Student: The target is the head-to-tail stopper: MSDQLTVVIYHNRSRDNFRGYQDDHRLVRVFDYQTKLRSPEAICEHAFMVFNAPEETLEIDDFLLAVGYRERELRSLSVGDVVVIGETAWACDRIGWKHVRLTAEQVTP

The starting nanobody is: QLQLVESGGGLVQAGGSMRLSCAASGSISFKVMGWHRQAPGKQRELVAAIGPKSSAYDDSVKGRFTISRDNTKNTVYLQMNSLKVEDTAVYYCARPRLVNSERIWYWGQGTQVTVSS

Structure prediction before any mutation:
Amino acid sequence: MSDQLTVVIYHNRSRDNFRGYQDDHRLVRVFDYQTKLRSPEAICEHAFMVFNAPEETLEIDDFLLAVGYRERELRSLSVGDVVVIGETAWACDRIGWKHVRLTAEQVTP
Amino acid sequence: QLQLVESGGGLVQAGGSMRLSCAASGSISFKVMGWHRQAPGKQRELVAAIGPKSSAYDDSVKGRFTISRDNTKNTVYLQMNSLKVEDTAVYYCARPRLVNSERIWYWGQGTQVTVSS
């Protein structure tokens, strides 16, 4: 329905992604889903939990997201990865999330 | 298109047990499958889901219902124990698919479960 936001997950493929996101890092779009959550902080924290937690510990709706993600053989959402919510991008930092701006040169289609 | 046919519903007394079956027209190996239910006057709700290695349940049925599958028979089961009157509903076997980032459910025809006190 119209009250849902599209969330897009990008994995960081740069060798130094463990140090955190940088503006010249290479990103790959790996997964899309919709959420009823509204705030960027809630959405990002939820994504991190769902794509890191053991599947059997998740509530049933989150279980479906996690299984869908893992069916694509994706690694856990990690530092340096980026969550895009509508038109805004949020990089996973060691502490929390940082608003960032992506360029076309960073993203592999 | 995977077609789903539920069976095994009927009338049962509260406290009793019942096993529902869902026959699929093709392979269900490694696929996510689920059971929904819809009570009279209520919205359809997901009660159990099974993935390749694990399962999850709505809190209202946790500990009482068990979802399982037999990949050689392309069949999904819902074992329902300690049934309550509030479990009365039409039960649907379902398969989720992502279409344009949106989860879409493909359902069978449903099977009625009626729990009497």

Tutor: All the structures and outcomes here are computed predictions, and none has been measured.

Student: Numbering sequentially along each chain, what does Ala56→Ser do in the binder's CDR2?

Tutor: It ranks worse than the start, our baseline. Alanine rests against the target's Ile60 and Phe63. Serine keeps both contacts and adds a hydrogen bond to the backbone of target Leu58. That bond may not repay the cost of placing a hydroxyl beside hydrophobic residues.

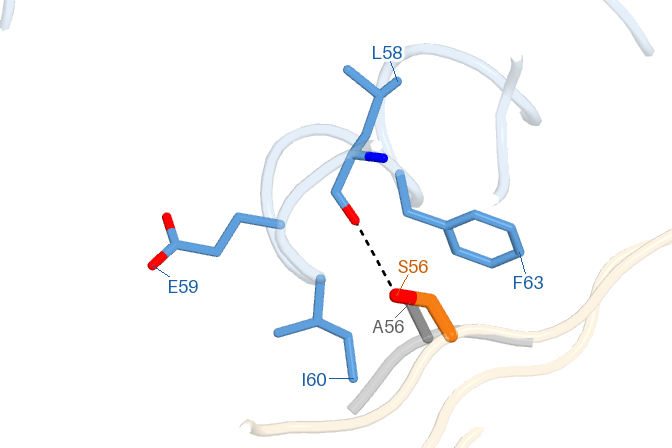
Ala56→Ser is shown with the old side chain gray, the new one orange, and target Leu58, Glu59, Ile60 and Phe63 blue. The close-ups each come from a single predicted structure, whose polar contacts are dashed; the text follows the consensus of the predictions, so the two can differ.

Student: What about Pro52→Leu/Ala56→Ser, both in CDR2?

Tutor: Predicted affinity falls. Pro52 has no stable target contact in the baseline, and the variant cannot be placed reliably. Proline may help shape the loop, but the serine is already unfavorable alone, so leucine's share is unclear.

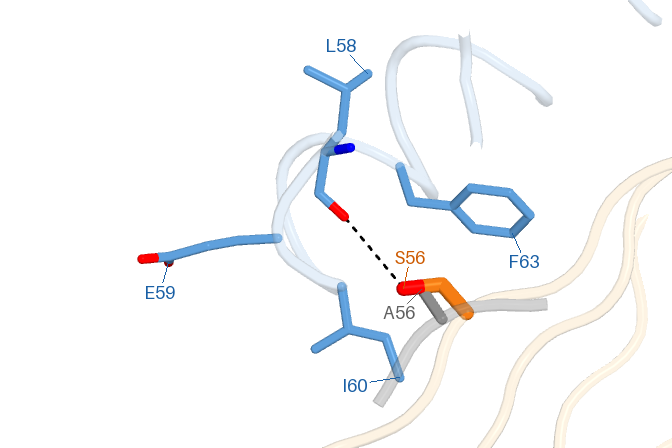
Ala56→Ser appears beside target Leu58, Glu59, Ile60 and Phe63.

Student: And Ser55→Lys in the same loop?

Tutor: It ranks about the same, so the baseline stays. Serine only grazes target Phe63, and lysine grazes Phe63 and Glu56 without forming a salt bridge.

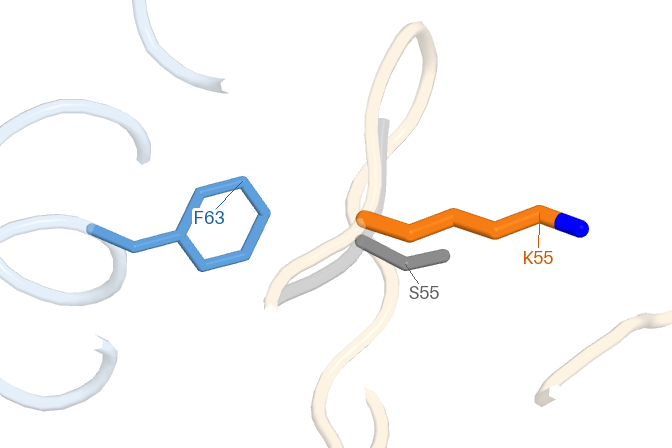
Ser55→Lys is drawn with target Phe63.

Student: How does Lys31→Met/Ala56→Ser fare?

Tutor: Predicted binding is far weaker. Lys31, in CDR1, lightly touches target Glu71, and methionine removes a positive charge near that acid. This might compound the cost of Ser56, though the variant's contacts are too uncertain to tell.

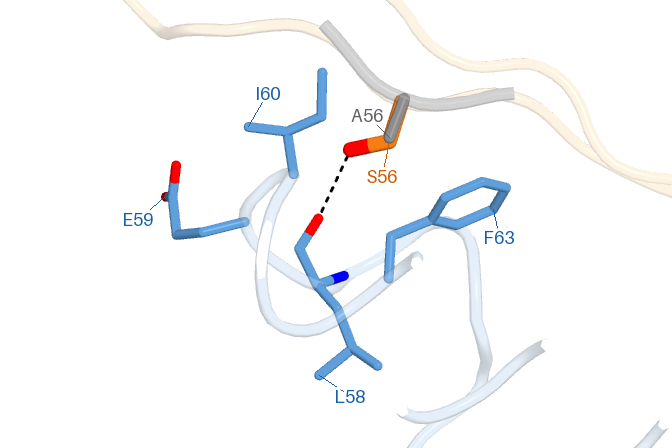
Ala56→Ser is shown near target Leu58, Glu59, Ile60 and Phe63.

Student: What happens with Ile50→Met/Ser101→Tyr?

Tutor: The design ranks worse. In CDR2, either residue at 50 just brushes target Phe63. In CDR3, Ser101 lies against target Asp32 and Tyr33 and bonds backbone to backbone with Gln34. Tyrosine keeps Asp32 and a backbone hydrogen bond to Gln34, loses Tyr33, and gains packing and a hydrogen bond with target Arg29. Neither change can be blamed separately.

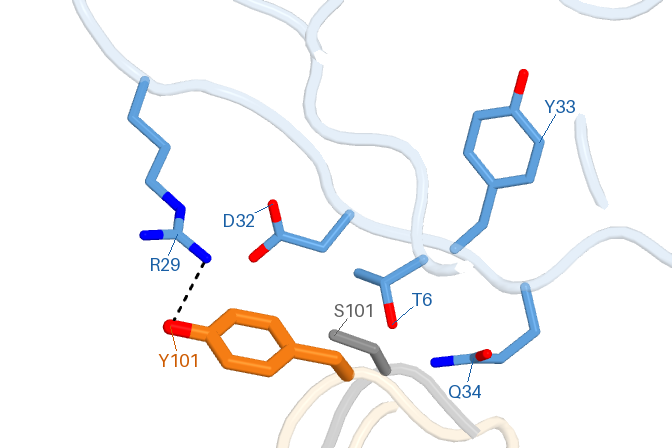
Ser101→Tyr appears with target Arg29, Asp32, Tyr33 and Gln34.

Student: What does Val32→Phe do in CDR1?

Tutor: Predicted affinity falls sharply. Valine sits against Val67 on a target helix, while the phenylalanine variant has no dependable placement. The ring is plausibly too large for the space.

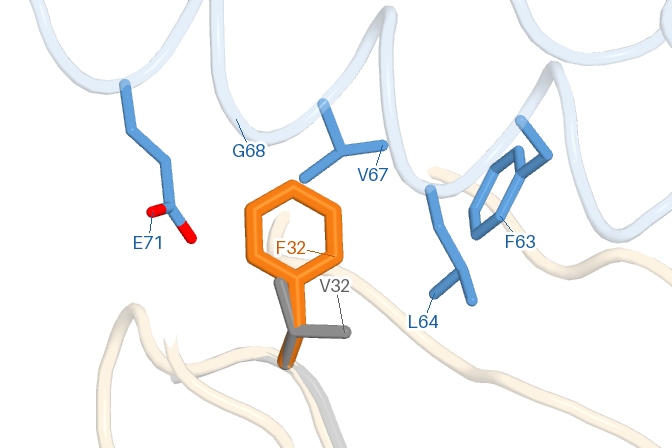
Val32→Phe is overlaid on the baseline pose beside target Leu64, Val67 and Glu71.

Student: And Val32→Trp?

Tutor: It ranks far worse. Valine's compact contact with target Val67 gives way to an uncertain arrangement, again suggesting that hydrophobic character cannot make up for excess bulk.

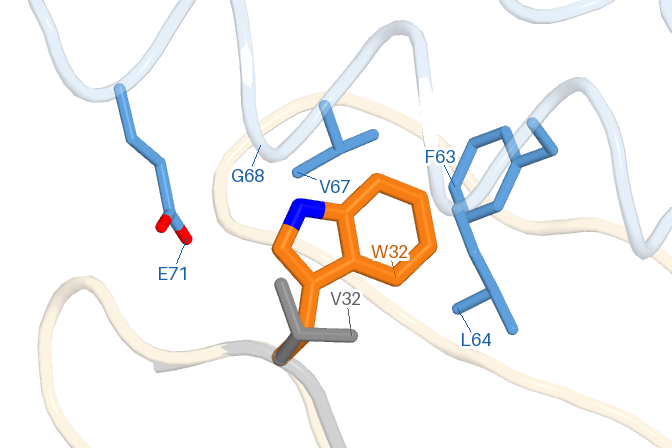
Val32→Trp is overlaid on the baseline pose beside target Leu64, Val67 and Glu71.

Student: What about Ile50→Tyr in CDR2?

Tutor: This is expected to reduce affinity greatly. Isoleucine hardly reaches target Phe63, and the variant has no trustworthy pose, so contacts don't explain the drop. Ile50 may support the binder's own structure.

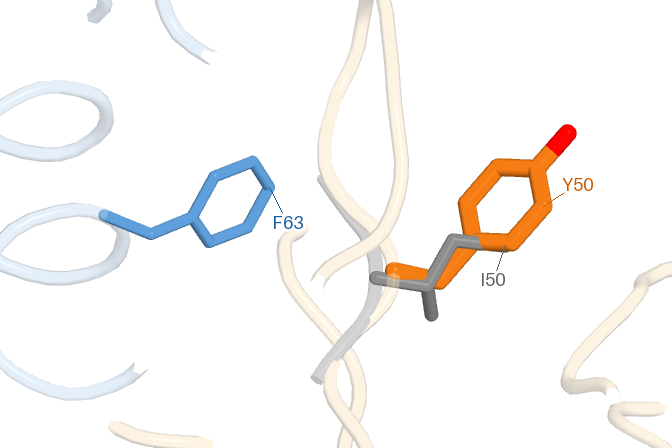
Ile50→Tyr is drawn with target Phe63.

Student: How does Gly51→Met/Arg103→Tyr compare?

Tutor: Predicted binding is much weaker. Gly51 in CDR2 skims target Phe63, and Arg103 in CDR3 leans on target Leu64. The new contacts are unresolved. Crowding at 51 or losing the flexible, charged arginine could each contribute.

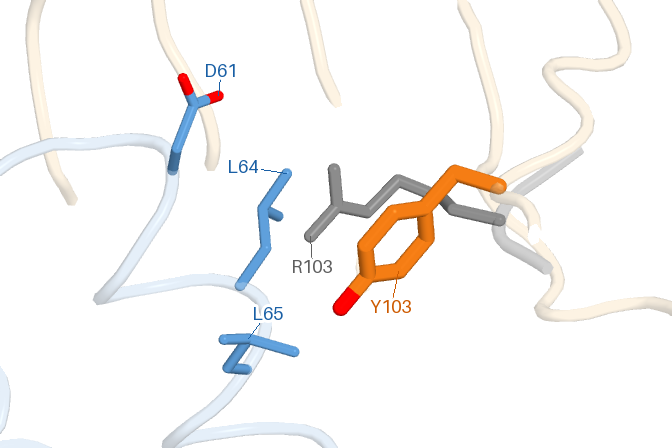
Arg103→Tyr is overlaid on the baseline pose near target Asp61, Leu64 and Leu65.

Student: What does Ser55→Ala do?

Tutor: Predicted affinity is essentially unchanged, and serine stays. Both side chains only brush target Phe63. Together with the lysine result, this suggests a tolerant position.

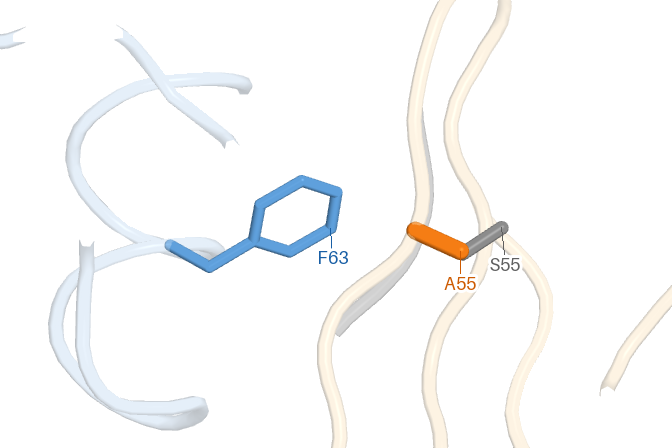
Ser55→Ala appears beside target Phe63.

Student: And Ser54→Ile/Arg103→Val?

Tutor: That ranks far worse. Ser54 in CDR2 hydrogen-bonds to target Glu55, which isoleucine's side chain cannot do, and valine has less reach than arginine toward target Leu64. Either could matter, but the modelled complex is unreliable.

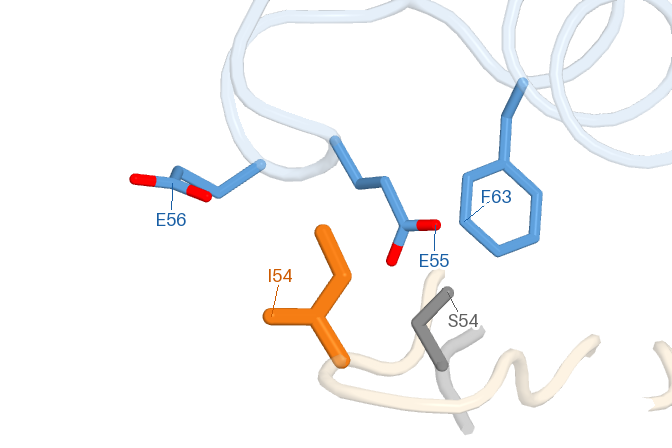
Ser54→Ile is shown with target Glu55, Glu56 and Phe63.

Student: What happens with Tyr57→Gln in CDR2?

Tutor: Predicted affinity rises, making this the new baseline. Both residues only graze target Ile60. Elsewhere, binder Leu46 loses target Leu64, and binder Ala49 and Ala56 lose Ile60. These contacts don't explain the gain.

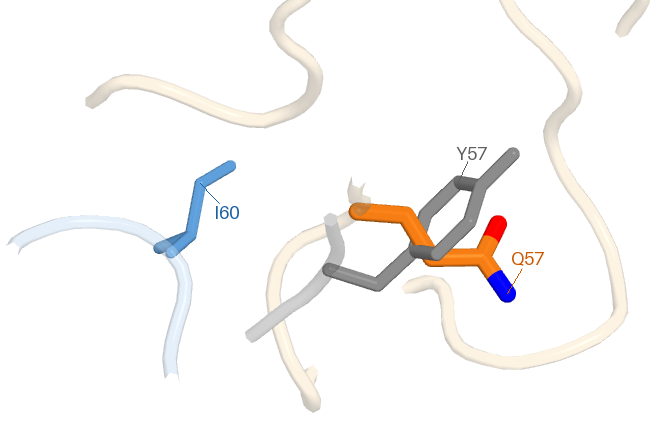
Tyr57→Gln is drawn with target Ile60.

Student: With Gln57 in place, what does Val32→Leu do?

Tutor: It ranks worse. In this baseline, valine contacts target Val67 and Glu71 and makes a backbone hydrogen bond to Glu71. Leucine keeps that bond and Val67 but trades packing against Glu71 for Leu64. The contacts lost with Gln57 return, while binder Ser54 leaves target Phe63, suggesting that the longer side chain shifts the fit.

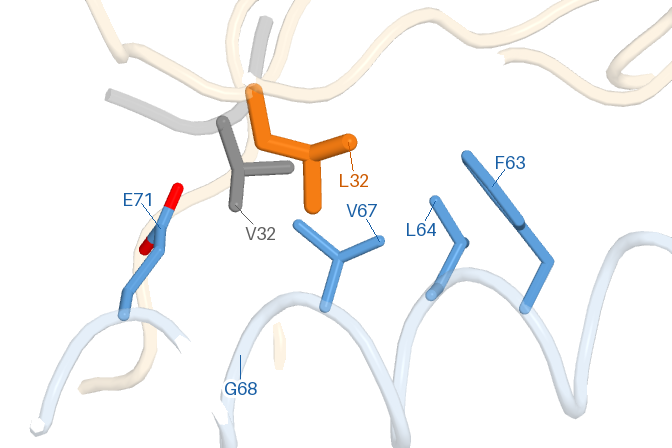
Val32→Leu appears among target Leu64, Val67 and Glu71.

Student: And Val32→Arg?

Tutor: Predicted binding is weaker. Arginine lies along target Val67, Gly68 and Glu71, hydrogen-bonds to the Leu64 backbone and forms a salt bridge with Glu71. However, binder Arg95 loses its own bridge to Glu71, so the new charge may simply displace an existing partner.

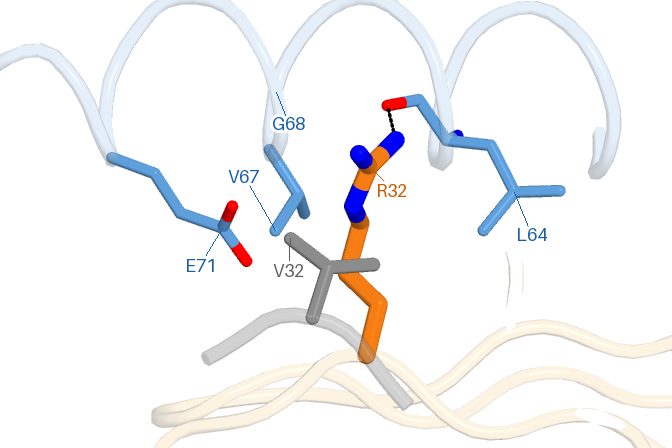
Val32→Arg is shown with target Leu64, Val67, Gly68 and Glu71.

Student: How does Arg103→Ile fare?

Tutor: Predicted affinity falls steeply. Both residues contact target Leu64, but the surroundings rearrange. Some packing against target Ile60 and Leu64 returns, while binder Ser54 leaves Phe63, and target Glu71 loses both its packing with binder Val32 and its bridge to Arg95. Arginine may help orient the binder on this acidic target.

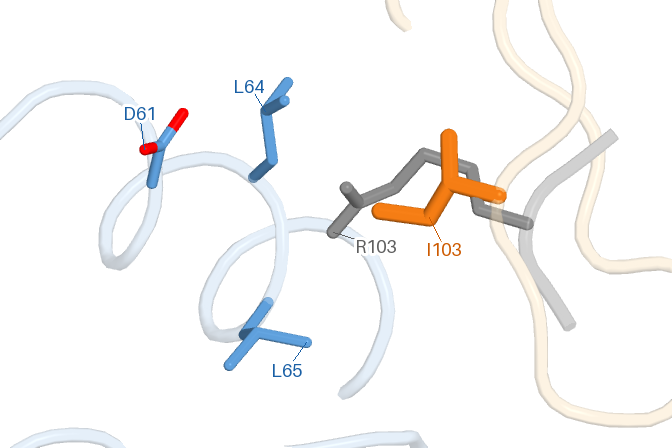
Arg103→Ile is drawn near target Asp61, Leu64 and Leu65.

Student: What about Gly51→Pro/Asp58→Ser in CDR2?

Tutor: The pair ranks far worse. Gly51 skims target Phe63 and Val67, and Asp58 rests against target Ile60. Where the variant sits is uncertain. Proline could distort the loop and serine could give up packing, but their effects aren't separated.

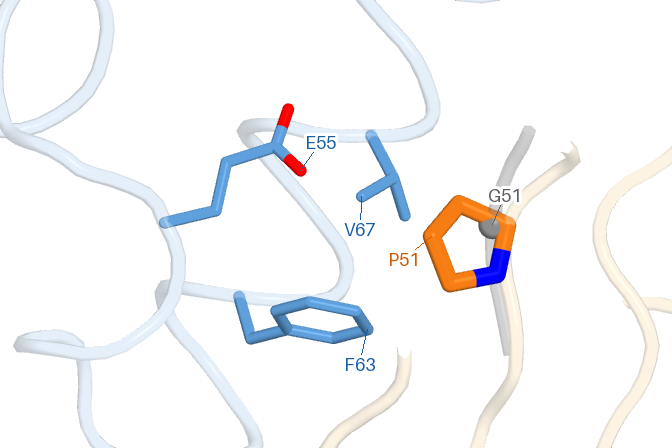
Gly51→Pro is overlaid on the baseline pose near target Glu55, Phe63 and Val67.

Student: What does Ala56→Lys do?

Tutor: It is expected to enhance affinity, and it joins Gln57 in the baseline. Alanine here contacts only target Phe63. Lysine contacts Ile60 as well and hydrogen-bonds to the backbones of target Glu56 and Leu58. Its long carbon chain can probably cover the hydrophobic patch while carrying the polar tip beyond it, which serine is too short to do.

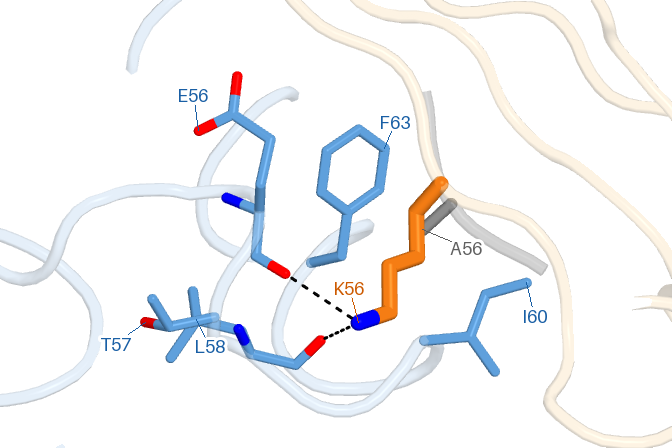
Ala56→Lys appears with target Glu56, Leu58, Ile60 and Phe63.

Student: And Arg97→Pro/Asn100→Ser in CDR3?

Tutor: Predicted binding is stronger, and both changes are carried forward. Neither residue at 97 holds a lasting target contact. Asn100 only brushes target Gln34, whereas serine hydrogen-bonds through backbone and side chain to Asp32 on a target strand. Binder Leu98 moves from target Phe31 to Gly68 and Glu71, and binder Lys31 settles against Glu71. Meanwhile, binder Ser101 loses a hydrogen bond to Asp32, and Arg103 leaves target Leu64. Proline may stiffen the loop while serine anchors it, but the credit belongs to the pair.

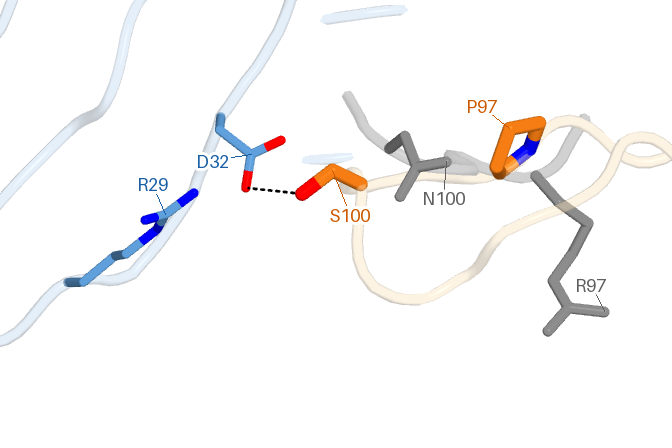
Arg97→Pro/Asn100→Ser is shown with target Arg29 and Asp32.

Student: How does Gln57→Ser/Glu102→Ile compare?

Tutor: It ranks worse. Position 57 still only grazes target Ile60. In CDR3, Glu102 forms a salt bridge with target Arg72, while isoleucine finds no stable partner. Binder Leu98 also loses Arg72, and Ser100 loses a hydrogen bond to target Asp32, although Lys56 gains contact with target Leu58 and Glu59. The missing bridge is a plausible cause, but it isn't isolated.

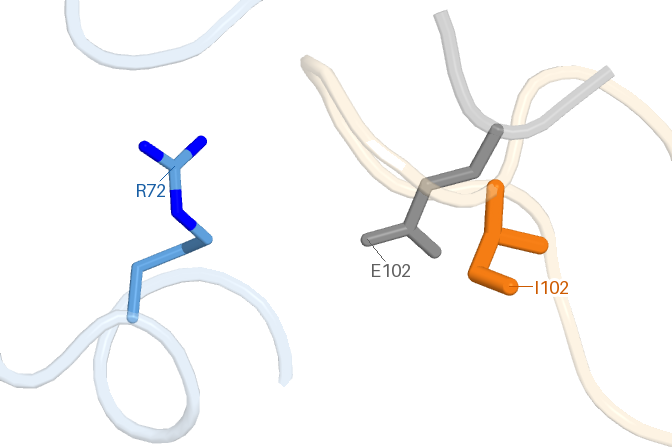
Glu102→Ile is drawn with target Arg72.

Student: Which design ranks best overall?

Tutor: The one carrying Ala56→Lys/Tyr57→Gln/Arg97→Pro/Asn100→Ser, which ranks far better than the start and has a confidently predicted interface.

Its sequence is: QLQLVESGGGLVQAGGSMRLSCAASGSISFKVMGWHRQAPGKQRELVAAIGPKSSKQDDSVKGRFTISRDNTKNTVYLQMNSLKVEDTAVYYCARPPLVSSERIWYWGQGTQVTVSS

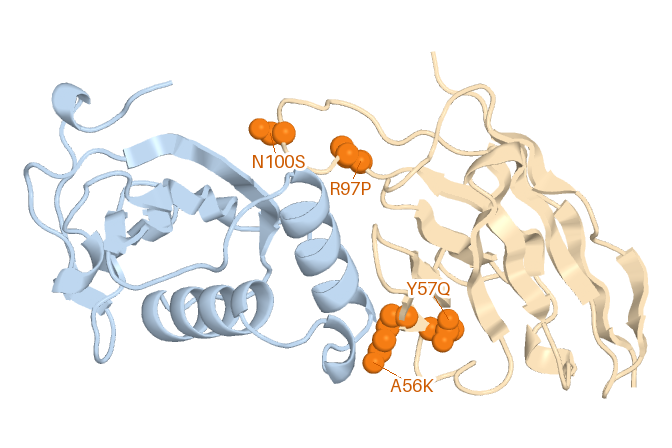
The whole final complex shows the target in pale blue, the binder in pale orange, and side chains that differ from the start as orange spheres.

Student: What does this target want from a binder?

Tutor: The predictions favor covering the target's hydrophobic Ile60, Phe63, Leu64 and Val67 while pairing with the polar groups around them. On the binder, that means a compact valine at 32, packing from Leu46 and Ala49, and a long lysine at 56 whose tip reaches the target backbone. Binder Ser54 and Ser100 offer hydroxyls to target Glu55 and Asp32, while binder Arg95 and Glu102 supply opposite charges for target Glu71 and Arg72. Ser100 is favored together with Pro97, and Gln57 and Arg103 are preferred for less clear reasons.

Binder position 55 tolerates both alanine and lysine. The predictions argue against larger residues at 32, especially aromatic ones, and against tyrosine at 50, serine at 56 and isoleucine at 103. Replacing Gly51, Ser54 or Glu102 also looks risky, although that evidence comes only from paired changes.